# Fitting a minibinder to the loops of a DnaT-like protein

The surface this minibinder covers is mostly loop, mixing acidic side chains with glycines and polar residues. It belongs to a putative DnaT-like domain-containing protein from Burkholderiales. All structures and binding effects here are computed; none is measured.

Target sequence: MALIVETGTGLANAASYASVAAADAYHASRGNALWNTLATERKEQLLRAATDYMVVYAASWSGSRQYAEQALDWPRDGAEAFDFDVPQSTVPAQVVNACAVLALKAAAGPLLPDPAQAKKRQKVGPLEVEYQDYSTSTKRYASVDAMLLPFFGAGGGSIYMARLERS

Starting binder: SEYEGMSPEELKAVILELKRRLRLARRRLPAGLAYLLKAMGQPAYIRFSRAERNGDEAKMREALREFISIVNIAEAYLAQ

Here is the predicted structure of the unmutated complex.
């Protein structure tokens, strides 16, 4: 199945914020040579995984989804970034680029490990339970959060908040 | 009113200019007032955007009137 990319029309079946071509251009311009070694089908899978991960930002974006049936959080009405309006029916370049960055990270392993599996293995001992709750509930990537921070709203704004992990 | 003869495209140009004026005004306001007026303005702009997408000109004008009142508050404060 070809990758269905959200470009600002509010598709009900979009699977990615970035096309393979957009991710190729992004990584080439930054010298991320590993991306260029991947087959197209693998790149598409990684872009889907990156877009799935980006649901962690759903409560953080400024503005509101444009259509009830759209698959992804973008496009949005009333979104703002850098003290300017984000135009309706668009996906910001920073959102597309964040998807491309996360897609490359996904090549090294799952972006968001399944916390239910982790909990099943460690049901005893208060200390272990606290560790799993901190370490497996949400995995964040500070560089990606920083790219997206200007697009977050007041109620959902997120400075990179370390969930204190018991290290 | 002044807006009854405007096309949807003209109404859009008006509210975008008002958003620009509000953004500039908020930089000069006390932080609490700037926050409040932004919090009041965003829902009105979103309602305008949805009305525009639905072709509902009456709701576009209603949302625009609400947005105008918010801009008027900001600019009246700065004029004193």
């Amino acid at each position: 199945m070809a990758l269905i990319v959200e470009t600002g029309t509010g598709l009900a079946n979009a699977a990615s914020y970035a096309s393979v071509a957009a991710a190729d251009a992004y990584h080439a311009s930054r010298g991320n040579a590993l991306w260029n070694t991947l087959a197209t089908e693998r790149k598409e899978q990684l872009l889907r995984a990156a877009t799935d991960y980006m649901v962690v930002y759903a409560a953080s974006w400024s503005g509101s989804r444009q259509y009830a049936e759209q698959a992804l959080d973008w496009p949005r009405d009333g979104a703002e970034a850098f003290d300017f309006d984000v135009p309706q029916s668009t996906v910001p370049a920073q959102v597309v680029n964040a998807c491309a960055v996360l897609a490359l990270k996904a090549a090294a392993g799952p972006l968001l490990p399944d916390p239910a599996q982790a909990k099943k293995r460690q049901k005893v001992g208060p200390l272990e339970v606290e560790y799993q709750d901190y370490s497996t509930s949400t995995k964040r990537y500070a560089s990606v959060d920083a790219m997206l921070l200007p697009f977050f709203g007041a109620g959902g704004g997120s400075i990179y908040m370390a969930r204190l992990e018991r290290s | 009113s002044e807006y009854e003869g405007m096309s949807p495209e003209e109404l859009k140009a008006v509210i975008l200019e008002l958003k620009r004026r509000l953004r500039l005004a908020r930089r000069r306001l006390p932080a609490g007032l700037a926050y409040l007026l932004k919090a009041m303005g965003q829902p009105a702009y979103i309602r305008f955007s949805r009305a525009e997408r639905n072709g509902d000109e009456a709701k576009m004008r209603e949302a625009l009137r609400e947005f105008i009142s918010i801009v008027n508050i900001a600019e009246a404060y700065l004029a004193q």

Each candidate is made from the current lead, the best design so far, and compared with it. Target residues are marked as such; all others are the binder's.

## 1. Tyr35→Leu

Problem: Tyr35, in helix 2, grazes target Ala154. Does the Tyr35→Leu candidate show enhanced predicted affinity over the starting binder?

Solution: No, comparable, and the lead is unchanged. Leucine makes no lasting target contact, suggesting that the original one contributes little.

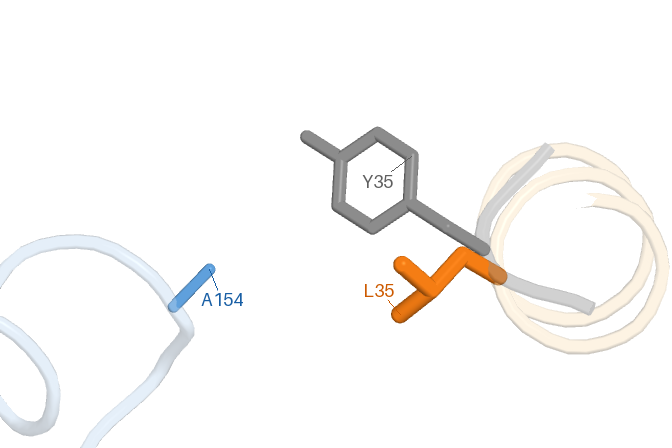
Tyr35→Leu beside target Ala154, with the old side chain gray, the new one orange and the target blue. Dashes in these pictures mark polar contacts in a single prediction; the description keeps to bonds found in a majority of the models.

## 2. Gln42→Thr + Ile46→Leu

Problem: In helix 2, Gln42 hydrogen-bonds to the backbone of target Gly78, and Ile46 rests against target Gly63 and Asp77. Is Gln42→Thr + Ile46→Leu likely to strengthen binding?

Solution: No, it is predicted to weaken it greatly. The candidate cannot be placed reliably, and neither substitution can be blamed alone.

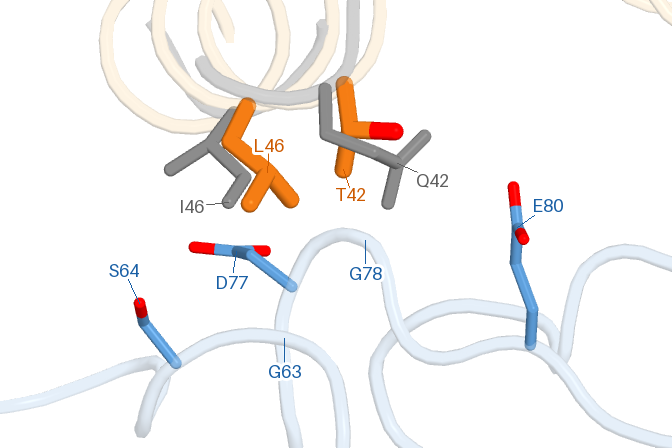
Gln42→Thr + Ile46→Leu laid onto the earlier pose, with target Gly63, Asp77 and Gly78.

## 3. Ser49→Asp

Problem: Ser49, in helix 2, lies against target Asp77. What is the likely effect of Ser49→Asp?

Solution: A large predicted loss in binding, with no dependable pose. Repulsion between neighbouring carboxylates is a plausible cause, as is the added bulk.

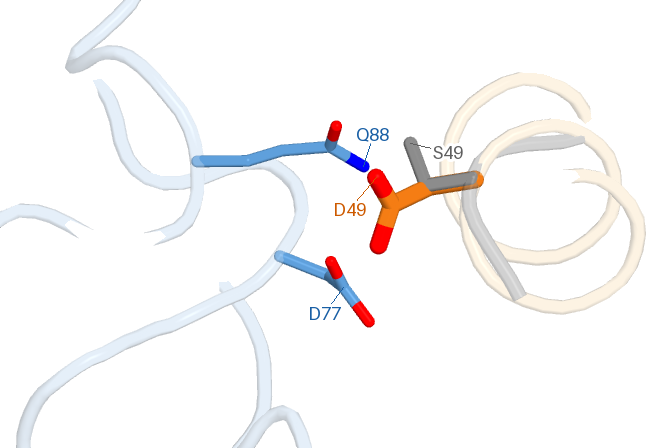
Ser49→Asp laid onto the earlier pose, with target Asp77 and Gln88.

## 4. Ile46→Gly

Problem: Assume Ile46→Gly removes the side chain touching target Gly63 and Asp77. Is binding predicted to drop?

Solution: Yes, it is predicted to drop, and the binder's placement becomes uncertain. Glycine probably sacrifices packing and may loosen the helix.

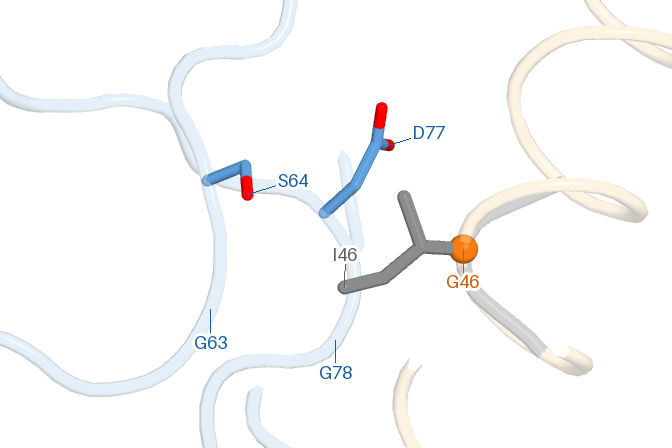
Ile46→Gly laid onto the earlier pose, with target Gly63 and Asp77.

## 5. Ser49→Ala

Problem: What happens to binding when the binder carries Ser49→Ala, removing the hydroxyl beside target Asp77?

Solution: Predicted binding stays about level, so serine remains. Alanine still meets target Asp77. Tyr45 gains a hydrogen bond to target Gln88, while Lys19 and Arg50 lose salt bridges to target Glu80 and Asp77, respectively. Small size may matter more here than the hydroxyl.

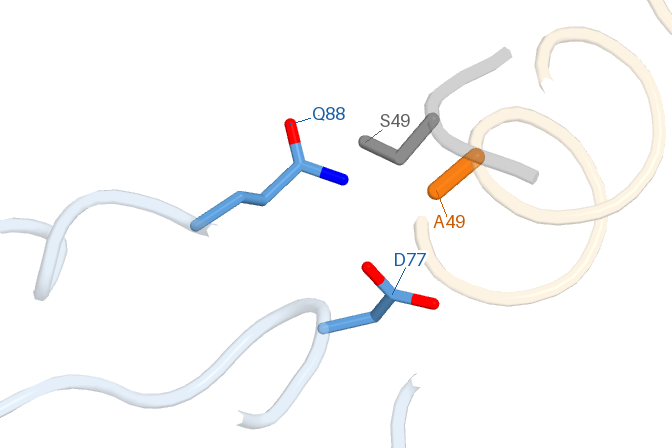
Ser49→Ala with target Asp77 and Gln88.

## 6. Ile46→Gly + Arg53→Ser

Problem: Ile46 touches target Gly63 and Asp77. Arg53, also in helix 2, lies along target Gln66 and Tyr67 and forms a salt bridge with target Asp77. Does Ile46→Gly + Arg53→Ser enhance predicted affinity?

Solution: No, it diminishes it, and no clear pose emerges. Gly46 alone already hurts, so serine's share is unknown.

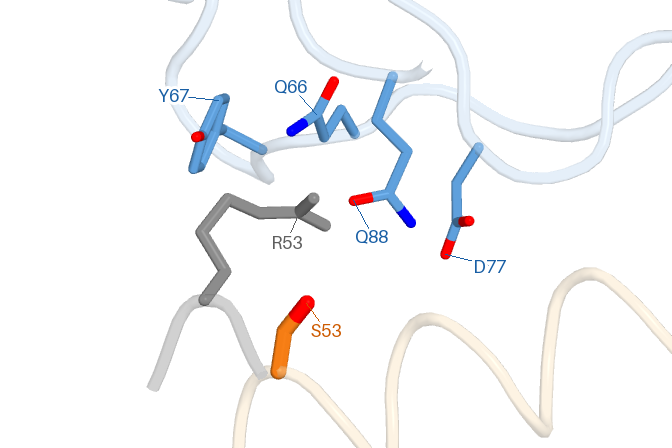
Arg53→Ser with target Gln66, Tyr67 and Asp77.

## 7. Arg53→Leu

Problem: Arg53 offers packing to target Gln66 and Tyr67, and charge to target Asp77. Is Arg53→Leu likely to strengthen binding?

Solution: No, weaker binding is predicted, with an unsettled pose. Leucine can pack but cannot form a salt bridge, which may explain the loss.

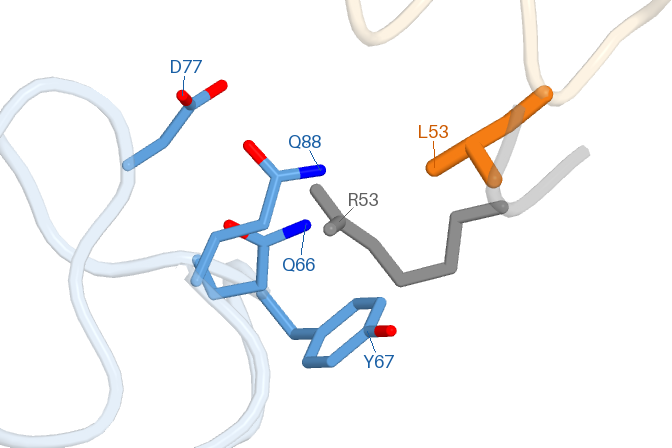
Arg53→Leu with target Gln66, Tyr67 and Asp77.

## 8. Arg53→Val

Problem: What is the likely effect of Arg53→Val, which shortens the side chain reaching target Gln66, Tyr67 and Asp77?

Solution: A large loss in computed binding, without a trustworthy pose. Valine lacks arginine's charge and reach, and its poorer fit to helices may make it costlier than leucine.

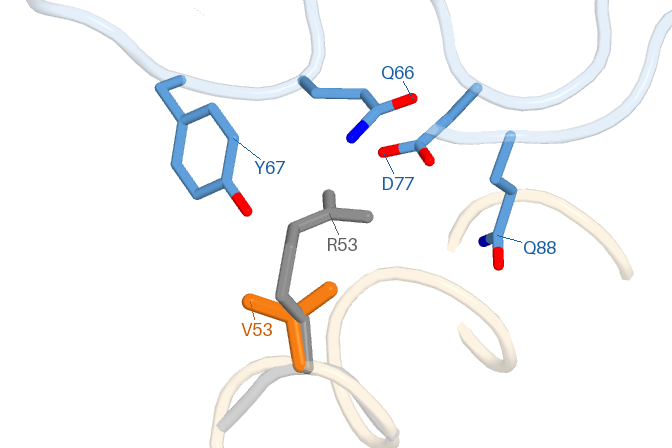
Arg53→Val laid onto the earlier pose, with target Gln66, Tyr67 and Asp77.

## 9. Lys38→Tyr

Problem: Lys38, in helix 2, forms a salt bridge with target Glu80. Assume Lys38→Tyr is introduced. Is binding predicted to drop?

Solution: No, it is predicted to rise, and this candidate becomes the current lead. Tyrosine brushes target Ser62, Gly63, Gly78 and Glu80. Arg27 and Ile46 gain packing against target Asp83 and Ser64, respectively, while Arg50 loses its bridge to target Asp77. The ring's light contacts hardly explain the gain; the surrounding fit may improve.

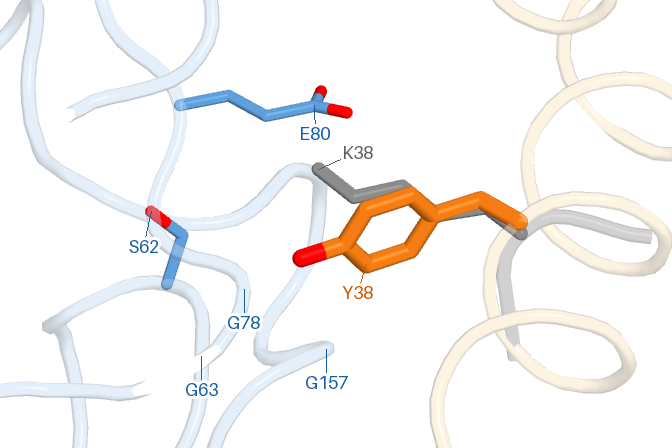
Lys38→Tyr with target Ser62, Gly63, Gly78 and Glu80, the old binder laid onto the new pose.

## 10. Gln42→His

Problem: Gln42 hydrogen-bonds to the backbone of target Gly78. What happens to binding with Gln42→His?

Solution: Predicted binding improves, and His42 is carried forward. It sits against target Gly63 and hydrogen-bonds to target Ser64. The binder shifts, with Lys19 now bonding to the backbone of target Gly78 and Arg27 losing its packing against target Asp83. A compact polar ring seems to suit this loop.

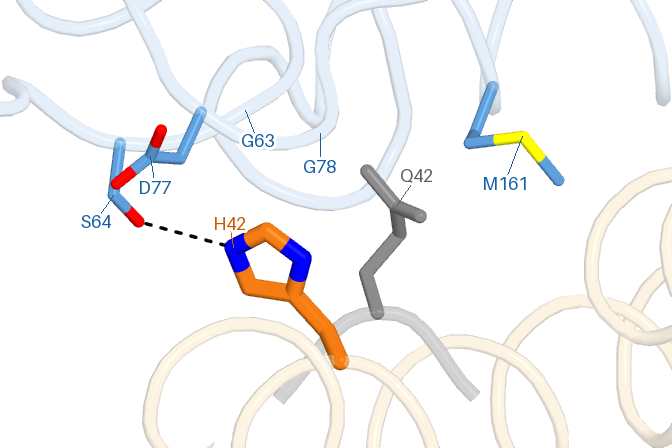
Gln42→His with target Gly63, Ser64 and Gly78.

## 11. Arg23→Lys

Problem: Arg23, in helix 1, forms salt bridges with target Glu80 and Asp85, bonds to the backbone of target Asp83, and leans on target Asp83 and Phe84. Does Arg23→Lys enhance predicted affinity over the current lead?

Solution: No, it is sharply diminished. In a shifted pose, lysine keeps only the bridge to target Glu80 and packing against target Asp83. Glu52 and Arg53 replace Lys12 in bonding to target Gln88, and Tyr35 and Tyr38 leave target Ala154. A single amine probably cannot serve as many partners as arginine's broad guanidinium group.

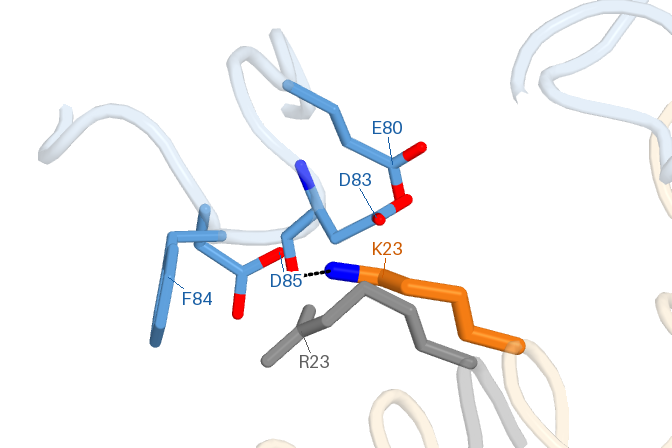
Arg23→Lys with target Glu80, Asp83, Phe84 and Asp85.

## 12. Leu16→Met + Tyr45→Phe

Problem: Leu16, in helix 1, just reaches target Asp85, while Tyr45, in helix 2, covers target Gly78. Is Leu16→Met + Tyr45→Phe likely to strengthen binding?

Solution: Yes, a gain is predicted, and both substitutions join the lead. Met16 settles against target Asp85, Phe45 still covers target Gly78, and Tyr35 trades target Ala154 for target Ile159. Methionine's reach or the hydroxyl's removal could help, but their effects cannot be separated.

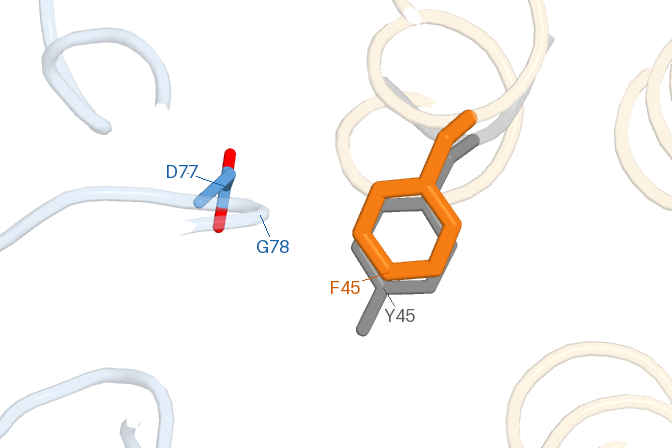
Tyr45→Phe with target Asp77 and Gly78.

## 13. Ile46→Val

Problem: Ile46 now presses against target Ser64 and Asp77. What is the likely effect of Ile46→Val?

Solution: A predicted gain in binding, giving a new lead. Valine only skims those residues, but Tyr38 bonds to the backbone of target Gly63, Phe45 reaches target Gln88, and Tyr35 regains target Ala154. Trimming one carbon may let neighbours settle while retaining support that glycine lacks.

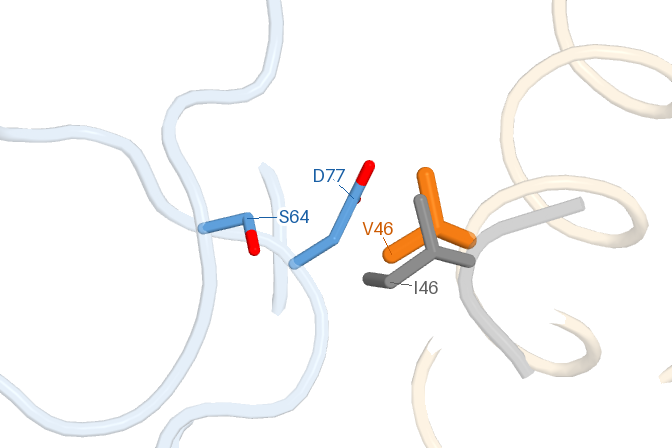
Ile46→Val with target Ser64 and Asp77.

## 14. Lys12→Tyr + Tyr38→Arg

Problem: Lys12, in helix 1, hydrogen-bonds to target Gln88, and Tyr38 to the backbone of target Gly63. With Lys12→Tyr + Tyr38→Arg, is binding predicted to drop?

Solution: Yes, steeply. Tyr12 merely rests against target Gln88, and Arg38 against target Ala154, which Tyr35 leaves. Phe45 and Ser49 lose contacts with target Gln88, although Arg53 gains one. The lost hydrogen bonds may matter, but neither substitution is tested alone.

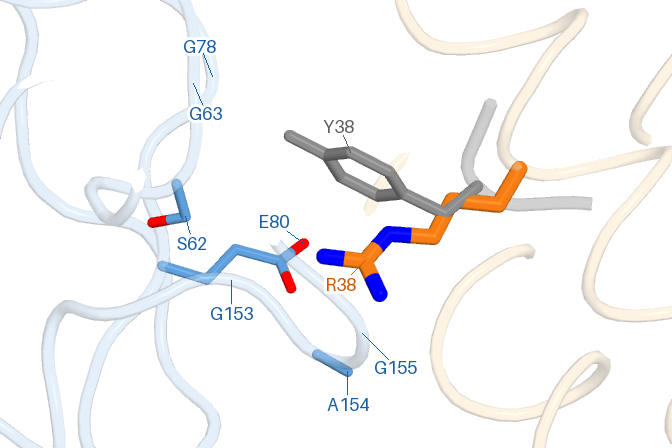
Tyr38→Arg with target Gly63 and Ala154.

## 15. Arg53→Leu

Problem: Arg53 now bonds to the backbone of target Gln66, besides contacting target Tyr67 and Asp77. What happens to binding when the current lead carries Arg53→Leu?

Solution: Predicted binding deteriorates severely, leaving no convincing pose. As before, a hydrocarbon side chain apparently cannot replace arginine's polar contacts.

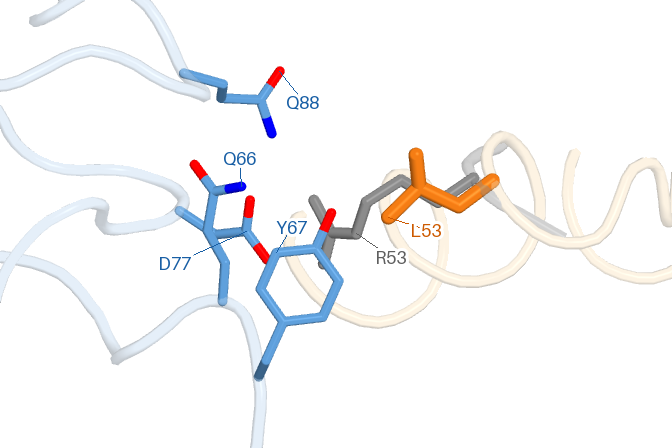
Arg53→Leu laid onto the earlier pose, with target Gln66, Tyr67 and Asp77.

## 16. Ser49→Lys

Problem: Ser49 now hydrogen-bonds to target Gln88. Does the Ser49→Lys candidate show enhanced predicted affinity?

Solution: No, greatly diminished. Lysine lies against target Asp77 and Gln88 without forming a salt bridge, and Lys12 and Phe45 lose their contacts with target Gln88. Since both charged replacements fare badly and alanine is tolerated, crowding is a likely cause.

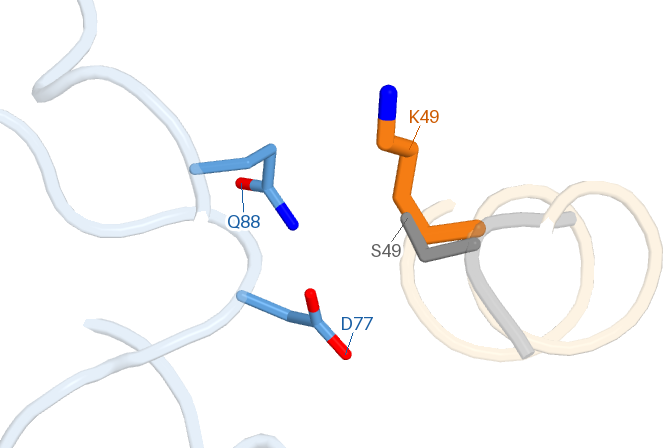
Ser49→Lys with target Asp77 and Gln88.

## What this target wants

The best design is candidate 13, carrying Leu16→Met + Lys38→Tyr + Gln42→His + Tyr45→Phe + Ile46→Val. Its predicted binding is far better than the starting binder's, and its interface is modelled with confidence.

Final binder: SEYEGMSPEELKAVIMELKRRLRLARRRLPAGLAYLLYAMGHPAFVRFSRAERNGDEAKMREALREFISIVNIAEAYLAQ

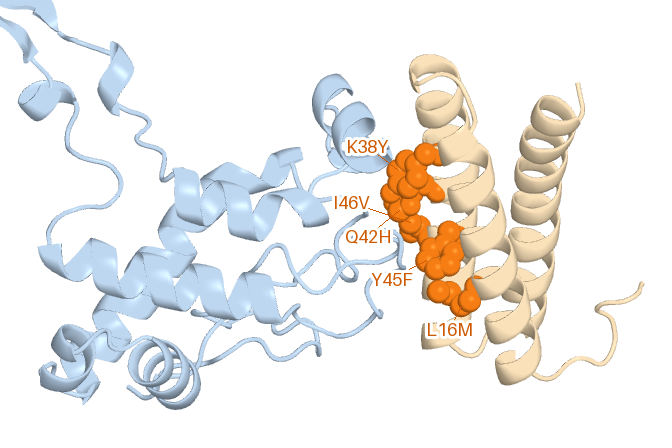
The final complex, with the target pale blue, the binder pale orange and the changed side chains as orange spheres.

In helix 1, the predictions favor positive charge facing target Glu80 and Asp85, supplied by Lys19 and Arg23, with Arg26 also reaching target Glu80. Position 23 appears to need arginine's shape as well as its charge. Nearby, Met16 packs against target Asp85 and Lys12 bonds to target Gln88.

In helix 2, they favor hydrogen-bonding rings at 38 and 42 against target Gly63 and Ser64, a modest hydrophobic side chain at 46, a small one at 49, and arginine at 53 beside target Asp77. Phe45 covers target Gly78, though its benefit is seen only together with Met16. The predictions argue against lysine at 23, glycine at 46, larger charged residues at 49, and aliphatic replacements at 53.